A tyrosine in a surface loop, flanked by a glycine and an aspartate, marked the site at which a nanobody was modelled against the transcriptional regulator TrmB from Methanomicrobiales. Every structure and every effect on binding described here was computed rather than measured.

Target sequence: MGPDTVVHLSDTDIEIIDILSDVGLKSGEARVLVVLFKGYDLTSRELERISDLRQPEVSIAINQLIKRSWVYVTSHITEKKGRPVKVYSLQRSIDEILDQIKGEIEGDYRRKIEVIERVRVMVREAKETE

Starting nanobody: EVQLVESGGGLVQPGGSLTLSCAASGFSISFHVMAWYRQAPGKKRELVAYIDGSGSTFYMDSVKGRFTISRDNAKNSVYLQMNSLRAEDTAVYYCAKVTRPLTDYDESAVGYWGQGTLVTVSS

This is the structural model for those sequences.
């Protein structure tokens, strides 16, 4: 058994996936992202195998992670096969990704608070013109 | 441009200790798999240890318990602490950025190599 057989999602990784899903990432995106936290450049087949997702789910997740600029695609040529295959890698550090998630949550929460305060003002103004 | 520069090799007596350093530039080590390989005279280059993006480590049986791989993300550097050195540890040690999953400890998983640093264990 080589090192490739040890690339798997641990119980801690599953916990992290669940937490990321709870804070707004889609489950497939969270799974693929946490697999890539291991630091390897992986094909979609390898992502499917390690994340325990089907190919359509992997494709959707990858596309969303690329849109966020957290993942990028490149090519890898195996020595004797000659034909390149697509591999996917983190484009940002784990800390940068987590900071961006945090910032999005804070911004959304701040916007919702501002909406409530605007409603307060609107209600007060409507009463004053009565 | 990716560059890996090893240092810390030298001559040491059996039972001695040595710390190898690898300074990386052109990328952040913090979310990549970094490894140490070694090549003894007349032999193939072999894996010694790696540390993955999550901080998990792996050691070949021949060095387990004697060597420790570590990294310092702030200095963008990887280290190999080698204790209880033996004559069979004599080799050129290479820092590596591993890009593909390691299968059968194949060096083909390595995307980038350092220049190597010589460690000689001799009485």
């Amino acid at each position: 058994m080589g090192p490739d057989t040890v690339v798997h999602l641990s119980d801690t990784d599953i916990e992290i996936i669940d937490i990321l899903s709870d804070v707004g990432l889609k489950s497939g995106e969270a799974r693929v992202l946490v697999v890539l936290f291991k630091g390897y450049d992986l094909t979609s087949r390898e992502l499917e195998r390690i994340s325990d997702l089907r190919q359509p789910e992997v494709s959707i997740a990858i596309n969303q992670l690329i849109k966020r600029s957290w993942v990028y695609v490149t090519s890898h040529i195996t020595e004797k096969k000659g034909r390149p295959v697509k591999v996917y890698s983190l484009q940002r550090s784990i800390d940068e990704i987590l900071d961006q998630i945090k910032g999005e949550i804070e911004g959304d929460y701040r916007r919702k608070i501002e909406v409530i305060e605007r409603v307060r003002v609107m209600v007060r103004e409507a009463k004053e013109t009565e | 441009e990716v560059q890996l520069v090893e240092s810390g090799g030298g001559l040491v007596q059996p039972g001695g200790s040595l710390t190898l350093s690898c300074a990386a530039s052109g990328f952040s080590i913090s979310f990549h798999v970094m490894a140490w390989y070694r090549q003894a005279p007349g032999k193939k280059r072999e894996l010694v240890a790696y540390i993955d993006g999550s901080g998990s480590t792996f050691y070949m049986d021949s060095v387990k318990g004697r060597f420790t791989i570590s990294r310092d993300n702030a200095k963008n550097s990887v280290y190999l602490q080698m204790n209880s050195l033996r004559a069979e540890d004599t080799a050129v040690y290479y820092c590596a950025k591993v890009t593909r999953p390691l299968t059968d400890y194949d060096e083909s998983a390595v995307g980038y190599w350092g220049q190597g640093t010589l460690v000689t264990v001799s009485s």

Residues were numbered sequentially along each chain, without an antibody scheme. The tyrosine, target Y40, lay against nanobody residues V33 of CDR1 and P101 of CDR3. On either side of it, target K38 and D41 formed backbone-to-backbone hydrogen bonds with nanobody G53 and T99, respectively. Each mutant of the nanobody was compared with the parent sequence, meaning the best design up to that point.

D104N, in CDR3, left predicted binding essentially unchanged. The aspartate had only grazed target G2 and P3, and the asparagine was just as loosely associated with target D4, so the charge seemed to contribute little. The parent sequence was kept.

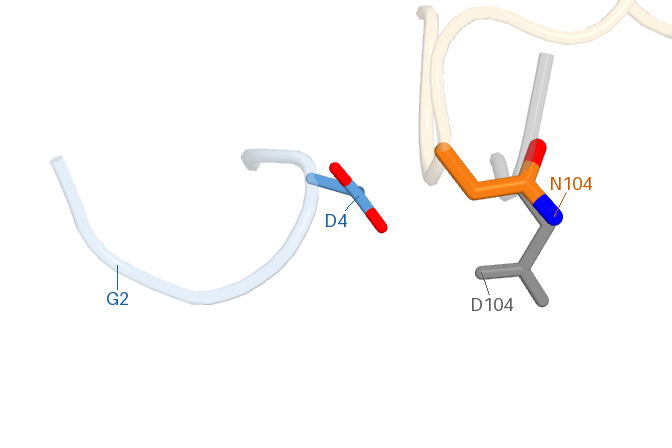
D104N near target G2 and D4, with the old side chain in gray, the new one in orange and target residues in blue. Only one of the repeated predictions is pictured each time, with dashes for its possible hydrogen bonds; a bond that most other predictions lack is treated as absent in the text.

D104Y also ranked about level with the parent sequence and was not adopted. The tyrosine formed a hydrogen bond with target R49, while nanobody M60 replaced Y105 against target P3. These new contacts brought no evident net benefit.

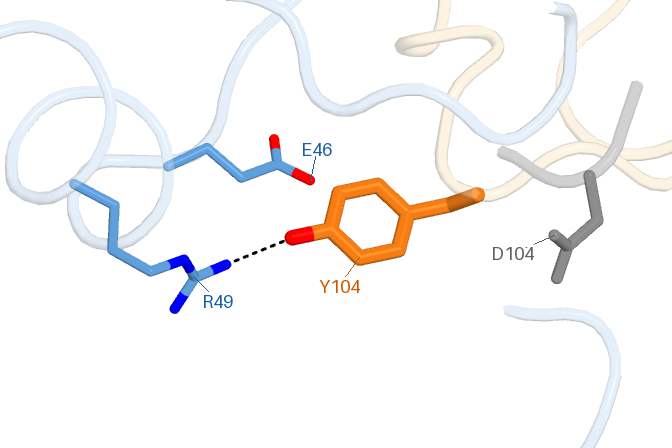
D104Y with target E46 and R49, the old nanobody superimposed on the new pose.

With P101Y, predicted binding was greatly reduced. The proline had rested against target Y40 and L42, and the mutant could not be placed reliably. A large aromatic ring may not have fitted there, or CDR3 may have needed the proline's rigidity.

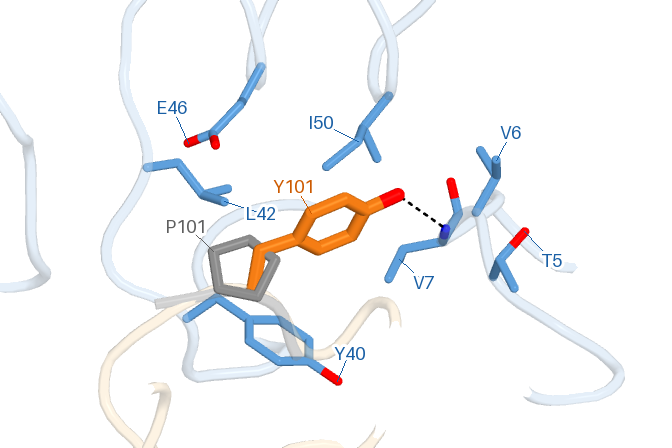
P101Y amid target residues including V7, Y40, L42 and E46.

V33R underperformed in silico. The valine had offered a small nonpolar surface to target G39 and Y40. No dependable arrangement emerged for the arginine, whose length and charge were plausibly ill suited to such a close approach.

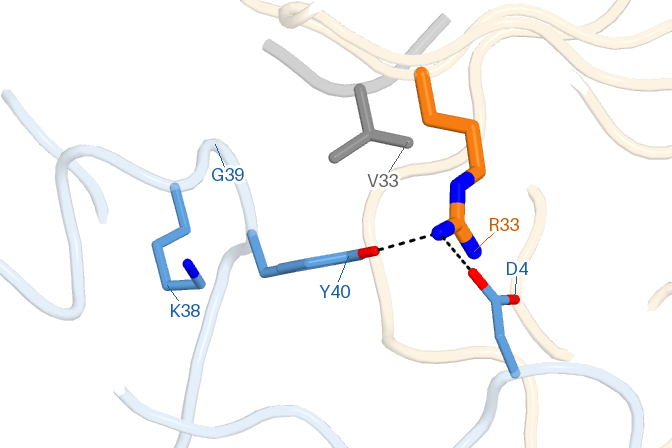
V33R beside target D4, K38, G39 and Y40.

The opposite charge, introduced by V33E, ranked far worse than the parent sequence. The modelled complex was again uncertain. Since neither charge could replace valine against target G39 and Y40, the likely difficulty was the burial of a longer, charged group, whatever its sign.

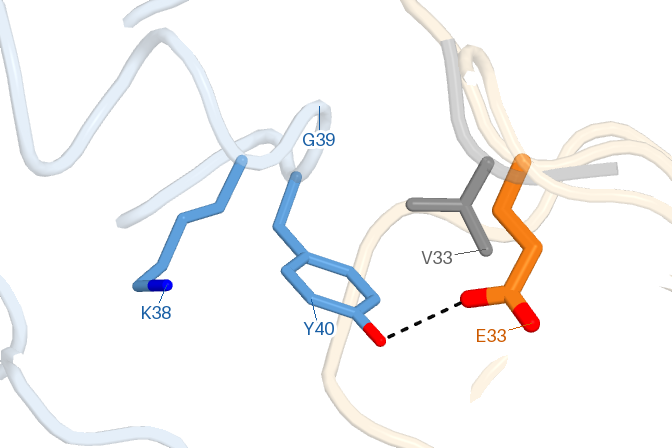
V33E next to target K38, G39 and Y40.

R100Y, in CDR3, sharply reduced predicted binding. The arginine had formed a salt bridge with target E46, hydrogen-bonded to the backbone of D41 and leaned on H76. The tyrosine's position remained unresolved, but a neutral ring could not have reproduced the ion pair.

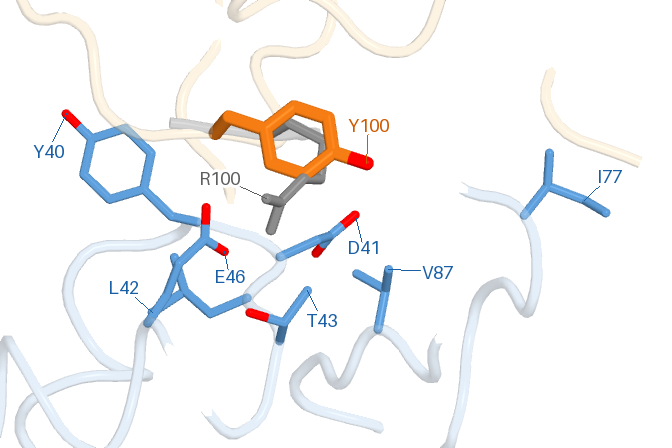
R100Y with target residues including D41, T43 and E46.

The CDR2 mutant G53W ranked far worse. The glycine had paired with the backbone of target K38, and no trustworthy placement was found with tryptophan. Glycine permits close approaches and unusual backbone angles, either of which the bulky indole could have prevented.

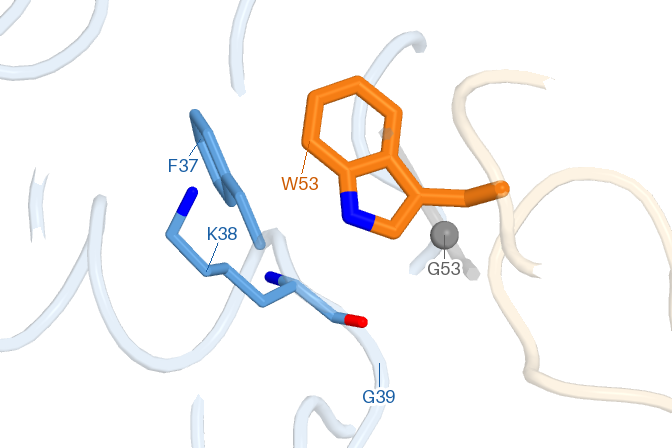
G53W alongside target F37, K38 and G39.

F58D, also in CDR2, outperformed the parent sequence in silico and was carried forward. The phenylalanine had made no consistent contact, whereas the aspartate lay against target P3 and hydrogen-bonded to the backbone of D4. Nearby, nanobody L47 met target P3, Y50 gained a hydrogen bond to the backbone of target D4, and D61 paired backbones with target M1. A short hydrogen-bond acceptor apparently helped the target's N-terminal segment settle along this face of the nanobody.

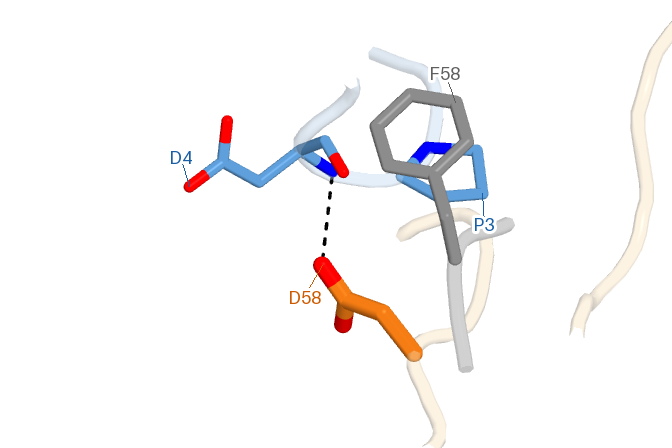
F58D with target P3 and D4.

On the new parent sequence, L102G underperformed by a wide margin in silico. This CDR3 leucine had engaged target T5 through both packing and a backbone hydrogen bond. The mutant's binding mode was uncertain, but glycine removed the nonpolar side chain and probably loosened the loop.

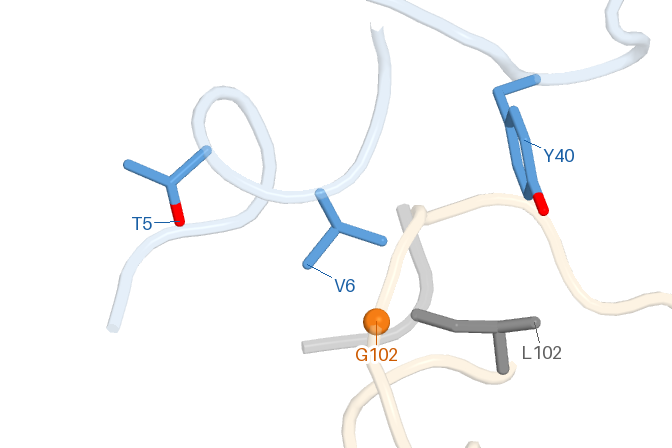
L102G near target T5, V6 and Y40.

Predicted binding was much reduced by D52Q in CDR2. The aspartate had sat against target K38, and the glutamine could not be located with confidence. Losing a negative charge near the lysine may have mattered, although no salt bridge had been modelled; the extra length next to nanobody G53 was another possible cause.

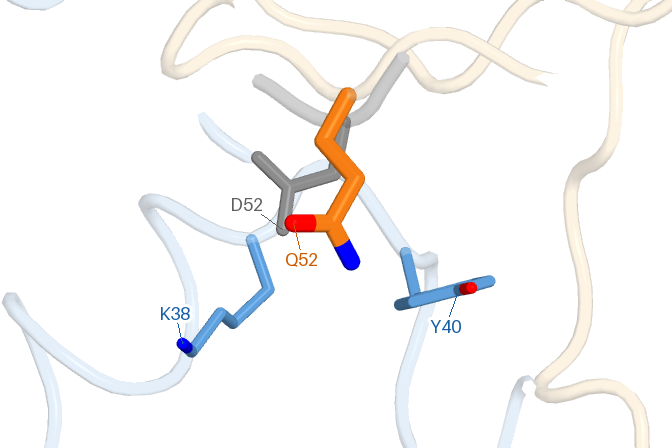
D52Q beside target K38 and Y40.

F31N, in CDR1, improved predicted binding and joined F58D in the parent sequence. The phenylalanine had spread across target L90, R92 and S93. The asparagine retained the S93 contact and added a hydrogen bond to the backbone of target I94. This junction of loop and helix seemed better served by a small polar partner than by broader aromatic contact.

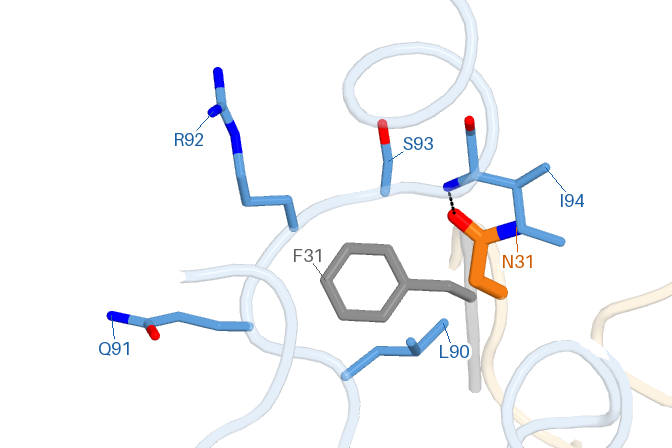
F31N with the target segment from L90 to I94.

R100H ranked far worse than the F31N+F58D parent sequence. There, the arginine had still held the backbone of target D41 and the carboxylate of E46, while the mutant gave no reliable complex. Histidine, shorter and mostly uncharged, presumably shared tyrosine's inability to serve both partners.

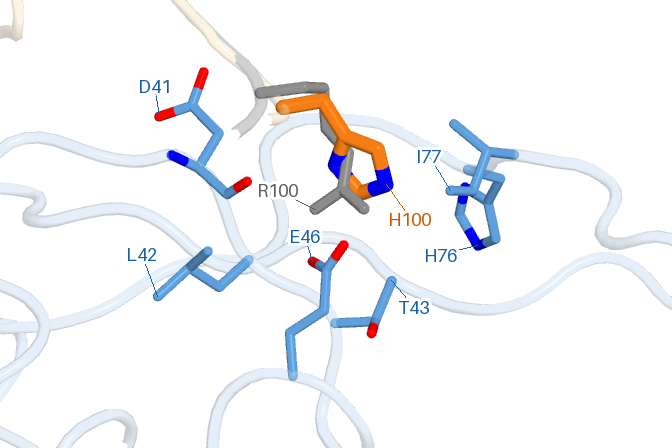
R100H among target residues including D41, E46 and H76.

D52Q, retested with F31N present, again ranked far worse. The aspartate had only brushed target K38 in this background, and the glutamine made marginal contact with target T5 and Y40 as the nanobody shifted. Nanobody P101 gained contacts with target V7 and Y40, and S108 a backbone hydrogen bond with target H76. However, N31 left target S93, V33 left target G39, and G53 lost its bond to target K38. The aspartate thus appeared to help position CDR1 and CDR2 despite its slight direct contact.

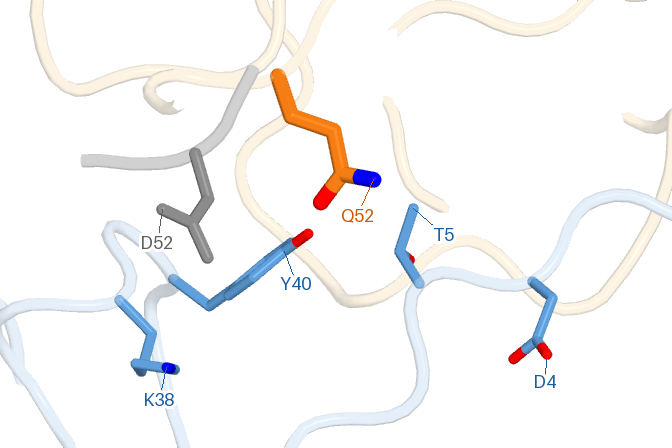
D52Q with target D4, T5, K38 and Y40.

Y105P, in CDR3, made no appreciable difference to predicted binding, and the tyrosine was retained. It had touched target G2 and P3 in the starting design, but had no persistent partner in the parent sequence. The proline had none either, consistent with a peripheral position.

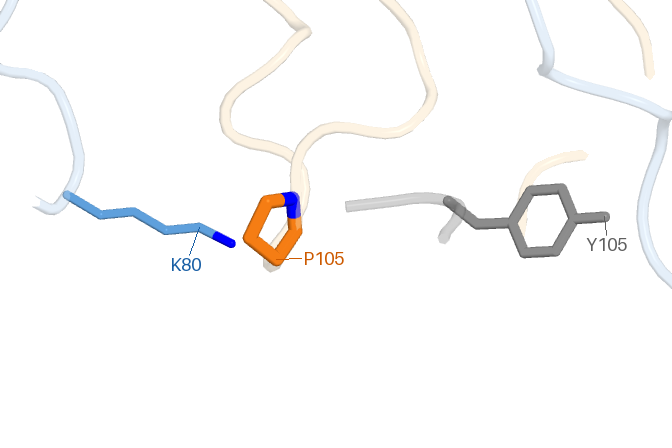
Y105P and target K80, with the old nanobody overlaid on the new pose.

V33L markedly underperformed in silico. The valine had remained against target G39 and Y40, whereas leucine yielded no well-defined complex. Because leucine is also nonpolar, charge alone could not explain the results at this position. All three replacements were longer than valine, which suggested a tight limit on size or shape.

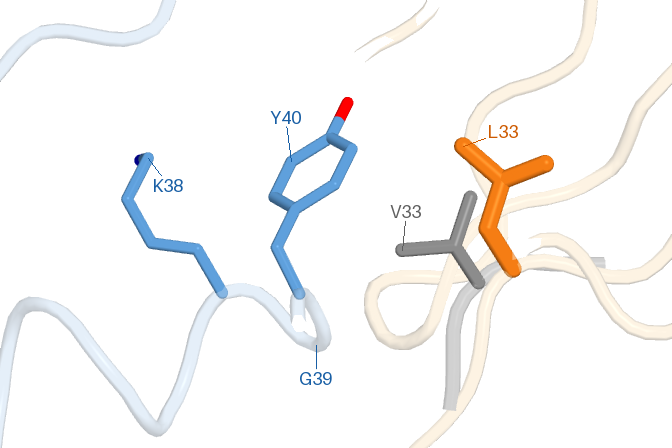
V33L alongside target K38, G39 and Y40.

The CDR1 substitution S30V ranked worse. The serine had skimmed target S93, and the valine made no lasting contact. So small a change in contacts did not clearly explain the result.

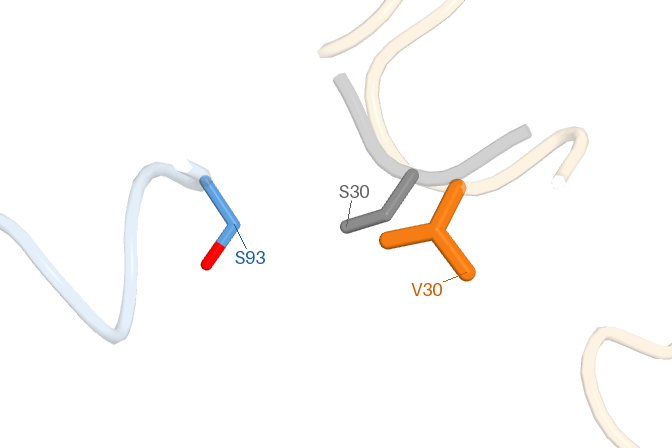
S30V near target S93.

The best design overall was F31N+F58D, which ranked far better than the starting nanobody and had a confidently predicted interface.

Final sequence: EVQLVESGGGLVQPGGSLTLSCAASGFSISNHVMAWYRQAPGKKRELVAYIDGSGSTDYMDSVKGRFTISRDNAKNSVYLQMNSLRAEDTAVYYCAKVTRPLTDYDESAVGYWGQGTLVTVSS

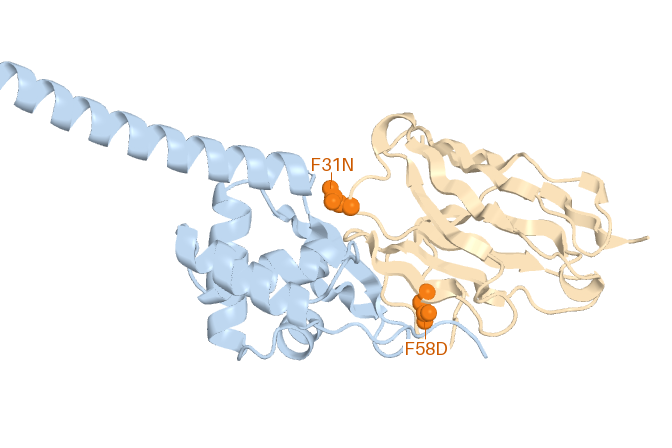
The final complex, with the target in pale blue, the nanobody in pale orange and the side chains of F31N+F58D as orange spheres.

The predictions favored a nanobody that fitted closely around the target loop bearing Y40, with G53 and T99 bonded to the backbones of target K38 and D41. That fit called for compact valine at position 33 against target G39 and Y40, proline at 101 against target L42, and leucine at 102 against target T5. Arginine was preferred at 100, where it reached both D41 and E46 of the target, and aspartate at 52, apparently as a support.

At the edges of the site, the predictions favored short polar side chains able to bond to the target backbone: asparagine at 31 for I94 and aspartate at 58 for D4. Nanobody L47, Y50, M60 and D61 completed the surface for the target's N-terminus. Positions 104 and 105 tolerated the substitutions tested, without benefit. The changes to avoid were longer side chains at 33 or 52, bulky rings at 53 or 101, aromatic replacements for R100, removal of the L102 side chain and, less severely, valine in place of S30.